User: The target is a bacterial tetratricopeptide repeat protein.

Target sequence: MKEYMNTQELAEYLGIDDKTVAGFFPPPPSFKLGEFEKYKKSDVDRWVDELNIEQAELKMISALDDLENAKLKLRDKEYEEATKLIKKSILYYAKDPNSHFVYGYILARLEKWTDSETELRKALKLNPKADWRDEAAYQITLCQKALGTFHAKNE

Starting minibinder: SEEEEKAEDSMELDEIEKAAEALKKKIDEGEKDEEVKEAVKILKKKARKLFRKYATDPDDSELFRKVASLLRMLFKLLKAISQ

Backbone model:
Amino acid sequence: MKEYMNTQELAEYLGIDDKTVAGFFPPPPSFKLGEFEKYKKSDVDRWVDELNIEQAELKMISALDDLENAKLKLRDKEYEEATKLIKKSILYYAKDPNSHFVYGYILARLEKWTDSETELRKALKLNPKADWRDEAAYQITLCQKALGTFHAKNE
Amino acid sequence: SEEEEKAEDSMELDEIEKAAEALKKKIDEGEKDEEVKEAVKILKKKARKLFRKYATDPDDSELFRKVASLLRMLFKLLKAISQ
């Protein structure tokens, strides 16, 4: 592969069409050689790495919005839509303890007790000191009672 | 201490937010020169540092959510400058 590329060679290098390349923000770094626009391979590689980092950050930020919207749907007892939103949130920010707590809560409302307990325990593992930790523990107790696995000897 | 560190980061976040609002006003009024662009890039870099710091913290703080909201605004400002 050439160290210096024109626009067509850049699209081939990235494995995507020219229209998709033109739609990136920030655009691929370029320089002019006379009237020709050129791209240096090392600059493009660095740009791809930064795009990947920024996309991950934007997806995490979007996941926070999906979590808040899922809570609103849950409040209004729109469980199917709440489930769609919370699953999308977890997809892009899998380690957010709040999303696992909300998902577990939704699952308990849907009487999906095994899955609810799984998600609630995951939430507590991710953040044992969360403000909702007592509520999570209570919902786990409800799941256990429904499943017939509750043992009252614990403090 | 962790509480003292969060307070310092909260103060830095407030400073970044105030500066970002001032730059947003300039950009909305059509000031899109290189100086404004570089100022937004500096603020984005600072906000990303805080974002990364609290994204892996198991404590779900309002600080992280404020940083996320601010970082989103800074991304949008850079896109608006590039028109």

All structures and binding outcomes here are computed predictions, not laboratory measurements.

My claim for the first round is that the T56E variant is a better binder than the starting design. Agree or disagree?

Expert: Agree, T56E is predicted to bind better. Thr56, in the binder's second helix, has no steady contact with the target, and Glu56 only grazes the target's Lys95. Their charges are opposite, but so faint a contact does not establish the cause of the gain. This variant becomes the reference, the best design so far, on which the next replacement is made.

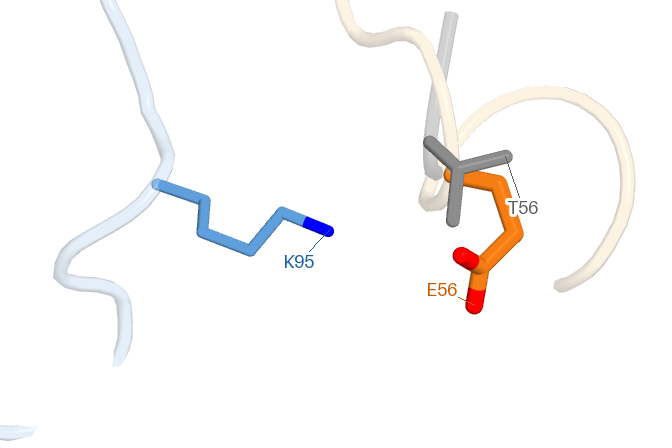
T56E beside the target's Lys95, with the old side chain in gray, the new one in orange and the target residue in blue. In every panel, a dashed line is a polar contact in that particular model; only those that persist from model to model count as bonds in the text.

User: How would K26L change the binder's engagement with the target?

Expert: K26L leaves predicted engagement about the same. Position 26 lies in the binder's first helix, where neither the charged lysine nor the hydrophobic leucine keeps any contact with the target. The reference retains Lys26.

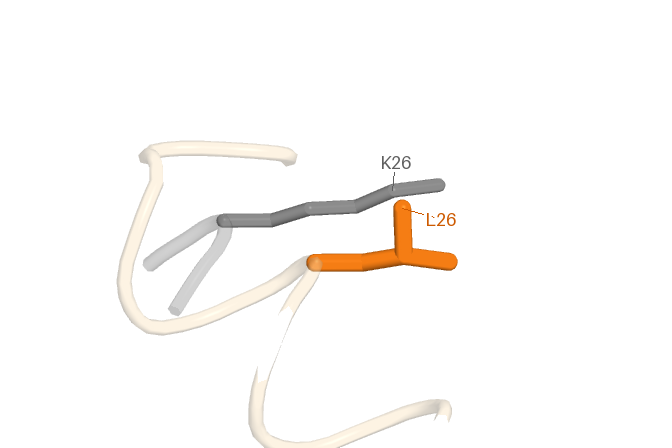
K26L, with no target residue near enough to be drawn.

User: Should I expect A68F to boost binding?

Expert: No, expect a steep decline with A68F. Ala68, in the binder's third helix, rests against the target's Ile61. With phenylalanine there, the binder has no reliable placement on the target, so no new contacts can be described. A spot that suits a methyl group probably lacks room for an aromatic ring. Ala68 stays.

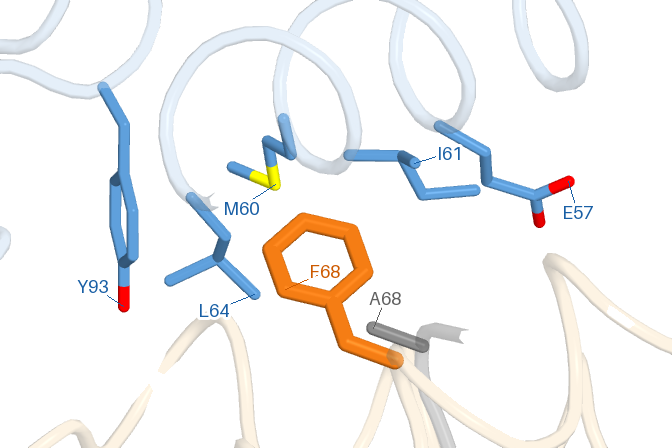
A68F with the target's Glu57, Met60, Ile61, Leu64 and Tyr93.

User: Predict the effect of P58L on complex formation.

Expert: Complex formation is predicted to be less favoured with P58L. Pro58 sits in the loop between the binder's second and third helices and lies against the target's Pro97, whereas leucine leans on the target's Lys95. Proline restricts the backbone, so it may hold the loop in a useful shape that leucine does not maintain. The reference keeps Pro58.

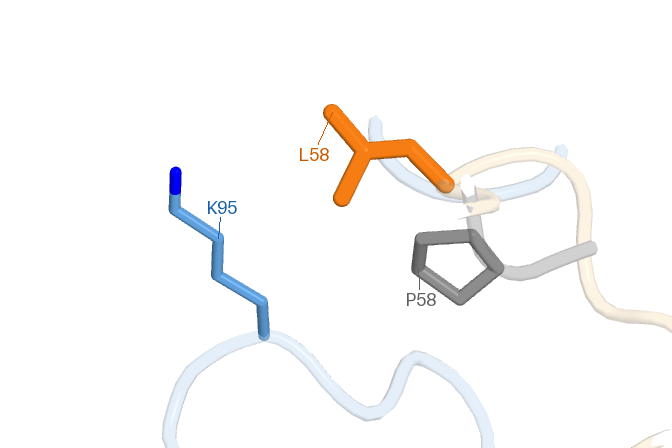
P58L near the target's Lys95, with the old binder laid onto the new pose.

User: Were the binder to carry I81A, how would it fare relative to the reference?

Expert: With I81A it would likely fare better. Position 81 is near the end of the binder's third helix, and neither isoleucine nor the smaller alanine makes lasting contact with the target, so the contacts do not explain the gain. Ala81 joins Glu56 in the reference.

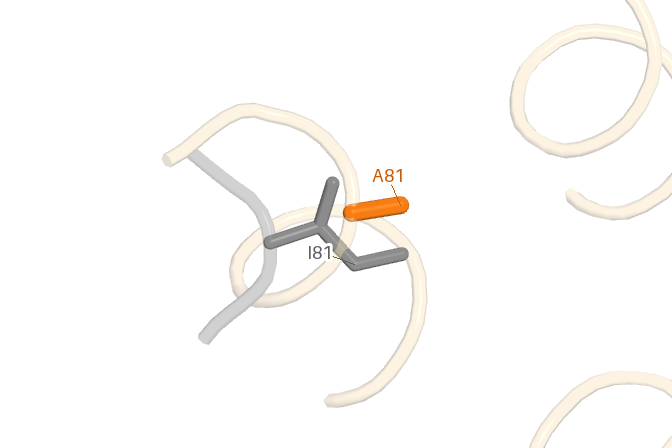
I81A, with no target residue close enough to show.

User: I claim the F75I variant is a better binder than the reference. Agree or disagree?

Expert: Agree, F75I improves predicted binding. Phe75, in the binder's third helix, lies against the target's Glu54 and Leu58, and isoleucine keeps both partners.

The contacts shift elsewhere. The binder's Lys44 gains a salt bridge to the target's Glu50, and the binder's Arg48 and Leu71 settle against the target's Glu57. Meanwhile, the binder's Arg52 loses its salt bridge to that same Glu57, and the binder's Arg72 loses a hydrogen bond to the backbone of the target's Ile61. A more compact hydrophobic side chain may let the helices seat more comfortably while covering the same patch. Ile75 is carried forward.

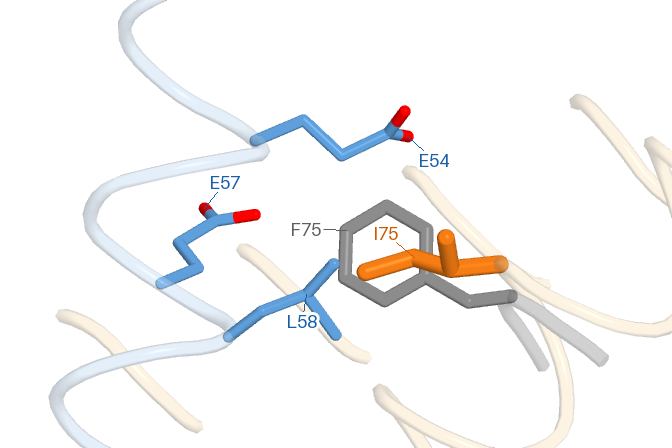
F75I with the target's Glu54, Glu57 and Leu58.

User: How would R48L change engagement with the target?

Expert: R48L is predicted to weaken engagement greatly. Arg48, in the binder's second helix, forms salt bridges with the target's Glu50 and Glu57 and presses against its Ile53 and Glu57. The leucine variant yields no trustworthy bound structure. Leucine is shorter and uncharged, so the likely cost is the loss of a positive charge that reaches into this acidic patch. Arg48 stays.

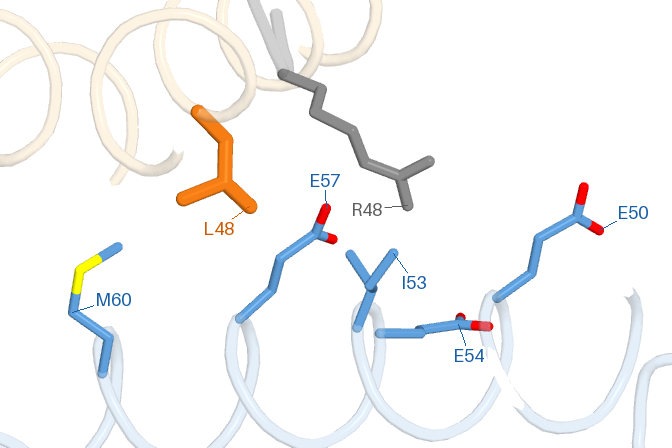
R48L with the target's Glu50, Ile53, Glu54, Glu57 and Met60.

User: Should I expect a boost from I75S?

Expert: No, expect I75S to bind far worse. The binder's Ile75 covers the target's Glu54 and Leu58 from the third helix, and with serine the complex can no longer be modelled with confidence. Since phenylalanine and isoleucine both make those contacts, the position appears to need hydrophobic bulk, which a small polar side chain cannot supply. The reference keeps Ile75.

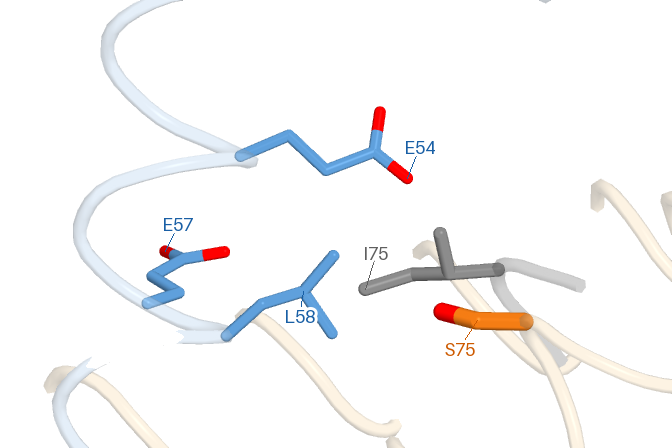
I75S with the target's Glu54, Glu57 and Leu58.

User: Predict what F51I does to complex formation.

Expert: F51I is predicted to disfavour it strongly. Phe51, in the binder's second helix, lies across the target's Glu57, Met60 and Ile61. With isoleucine, the binder's position on the target becomes uncertain. Isoleucine is also hydrophobic, but it probably cannot span this surface as the broad, flat ring does. Phe51 is retained.

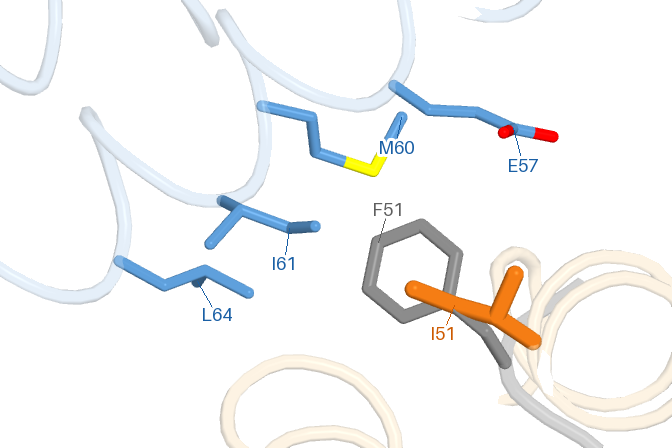
F51I with the target's Glu57, Met60, Ile61 and Leu64.

User: Were the binder to carry F51V instead, how would it fare?

Expert: F51V would likely fare far worse than the reference. Again the ring that meets the target's Glu57, Met60 and Ile61 is gone, and no dependable bound arrangement emerges. Valine and isoleucine are both smaller than phenylalanine and branch close to the backbone, which suggests that the binder's position 51 needs reach and shape as well as hydrophobicity. Phe51 stays.

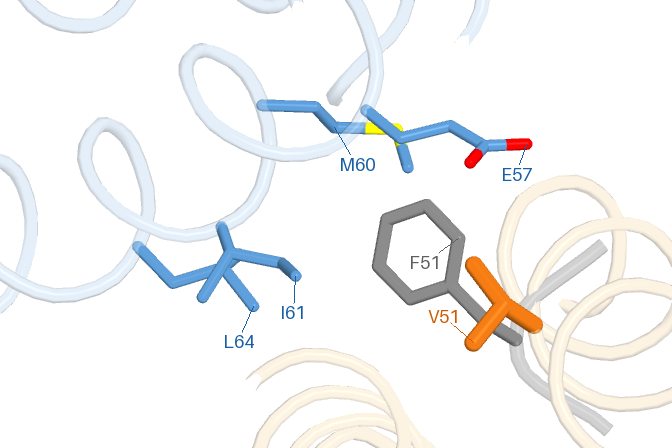
F51V with the target's Glu57, Met60, Ile61 and Leu64.

User: This round's claim is that the A55L variant binds better than the reference. Agree or disagree?

Expert: Disagree; A55L is predicted to bind worse. Ala55, in the binder's second helix, makes a hydrogen bond through its backbone to the target's Tyr93. Leucine lies against the target's Met60 and Tyr93, but that bond is absent. The larger side chain may push the backbone away from the tyrosine, at a cost the added hydrophobic contact does not repay. The reference keeps Ala55.

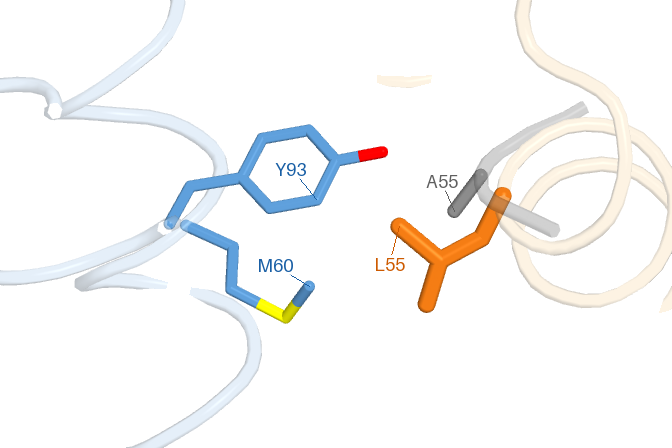
A55L with the target's Met60 and Tyr93.

User: How would L71Y change the binder's engagement?

Expert: L71Y strengthens predicted engagement. Leu71, in the binder's third helix, rests on the target's Glu57 and Ile61. Tyrosine gives up the Ile61 contact but stays against Glu57 and adds a hydrogen bond to it. A ring tipped with a hydroxyl plausibly suits glutamate, meeting both its carbon stem and its charged end.

Other shifts may contribute. The binder's Arg52 regains its salt bridge to the target's Glu57, and the binder's Pro58 meets the target's Tyr93. The binder's Lys44 and Arg48 lose their salt bridges to the target's Glu50, and Arg48 no longer presses against Glu57. Tyr71 enters the reference.

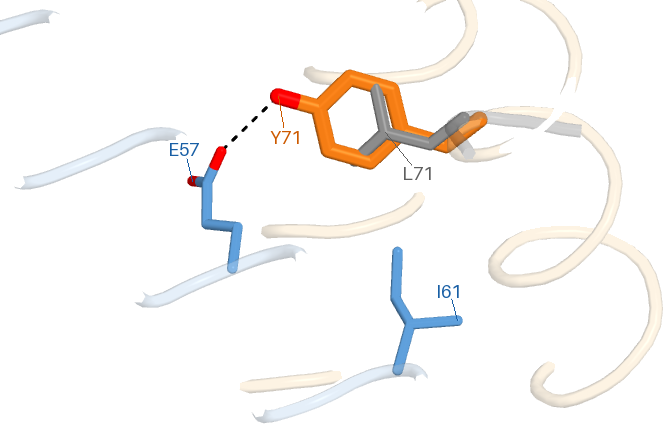
L71Y with the target's Glu57 and Ile61.

User: Should I expect D59Q to boost binding?

Expert: No, expect little change from D59Q. Asp59, in the loop after the binder's second helix, hydrogen-bonds through its backbone to the target's Asn98, while glutamine only brushes that residue. Neither this bond nor the negative charge seems decisive. The reference keeps Asp59.

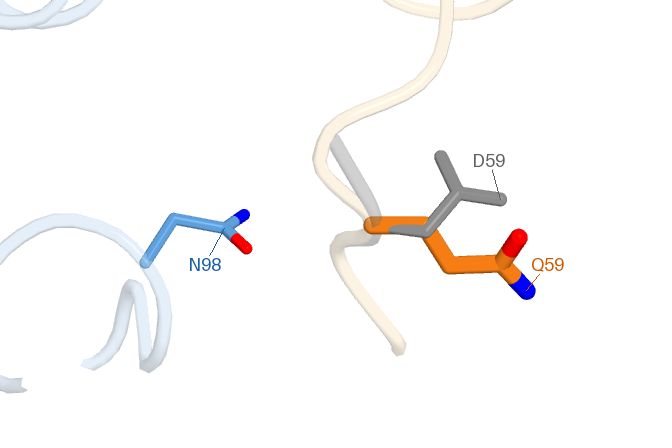
D59Q beside the target's Asn98.

User: Predict the effect of S61P on complex formation.

Expert: S61P is predicted to leave complex formation essentially unaffected. Ser61, in the same binder loop, has no persistent target contact, and proline just skims the target's Asn98. The binder's Arg48 gains salt bridges to the target's Glu50 and Glu57, while the binder's Pro58 comes away from the target's Tyr93. These changes may offset each other. The replacement is not carried forward.

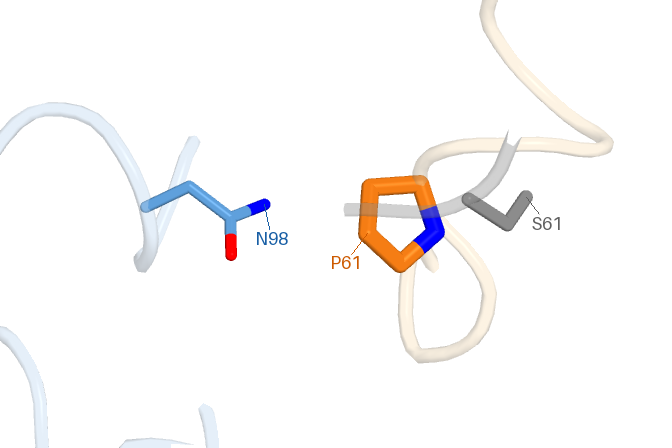
S61P beside the target's Asn98.

User: Were the binder to carry E31I, how would it fare?

Expert: E31I would likely be on par with the reference. Position 31 is in the loop after the binder's first helix, and neither glutamate nor isoleucine holds a contact with the target, which fits the neutral outcome. Glu31 stays.

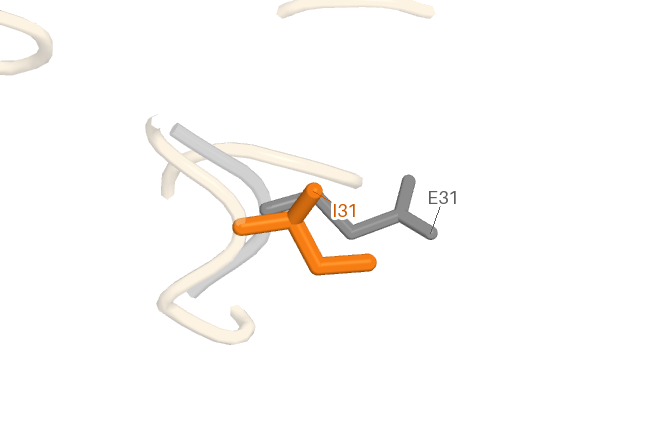
E31I, with no target residue near enough to appear.

User: I claim the E56R variant is a better binder than the reference. Agree or disagree?

Expert: Disagree; predicted binding with E56R is about equal. In the current reference, Glu56 in the binder's second helix has no steady target contact, and arginine makes none either. Tolerance of this charge reversal argues against attraction to the target's Lys95 being important here. The reference keeps Glu56.

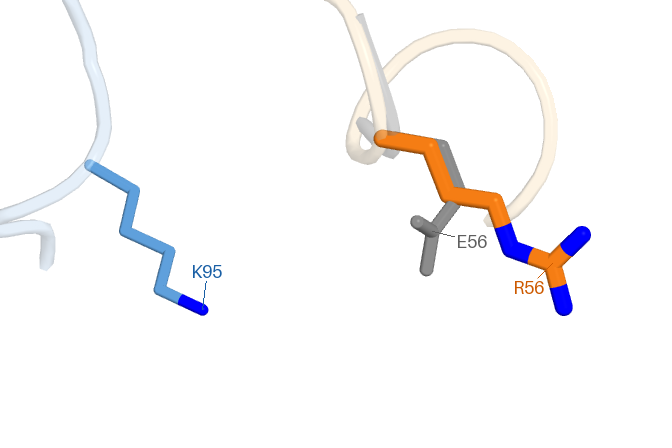
E56R near the target's Lys95.

User: Which design is best overall, and what does this target want from a binder?

Expert: The best design carries T56E, L71Y, F75I and I81A. It is predicted to bind far better than the starting design, and its interface is modelled with confidence.

Final sequence: SEEEEKAEDSMELDEIEKAAEALKKKIDEGEKDEEVKEAVKILKKKARKLFRKYAEDPDDSELFRKVASLYRMLIKLLKAASQ

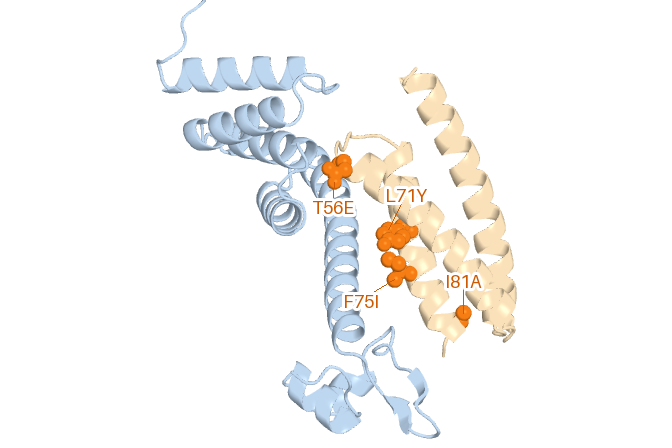
The whole final complex, with the target in pale blue, the binder in pale orange and the side chains that differ from the start as orange spheres.

The predictions favour a binder whose second and third helices fit closely over the target's Leu58, Met60, Ile61 and Leu64. On the binder, that means a broad aromatic ring at 51, a small alanine at 68 and a compact hydrophobic side chain at 75, where isoleucine does best of those tried. Tyrosine at 71 adds a hydrogen bond to the target's Glu57. The binder's Phe64 also covers the target's Leu64 and Tyr93, though no round tests it.

Around this centre, positive binder residues meet acidic target residues: Lys44 pairs with Glu54, Arg52 with Glu57, Arg65 with Glu68 and Arg72 with Asp65. These pairs are modelled but not tested by replacement. Arginine is strongly favoured over leucine at the binder's position 48, although its contacts are no longer steady in the final design.

Near the target's Tyr93, the predictions favour keeping the binder's Ala55 and Pro58. They also prefer glutamate to threonine at 56 and alanine to isoleucine at 81, for reasons the contacts leave open, and are indifferent to the replacements tried at 26, 31, 59 and 61. They argue against leucine at binder positions 55 and 58, and most strongly against a bulky ring at 68, a smaller branched side chain at 51, a small polar one at 75, or trading the charge at 48 for leucine.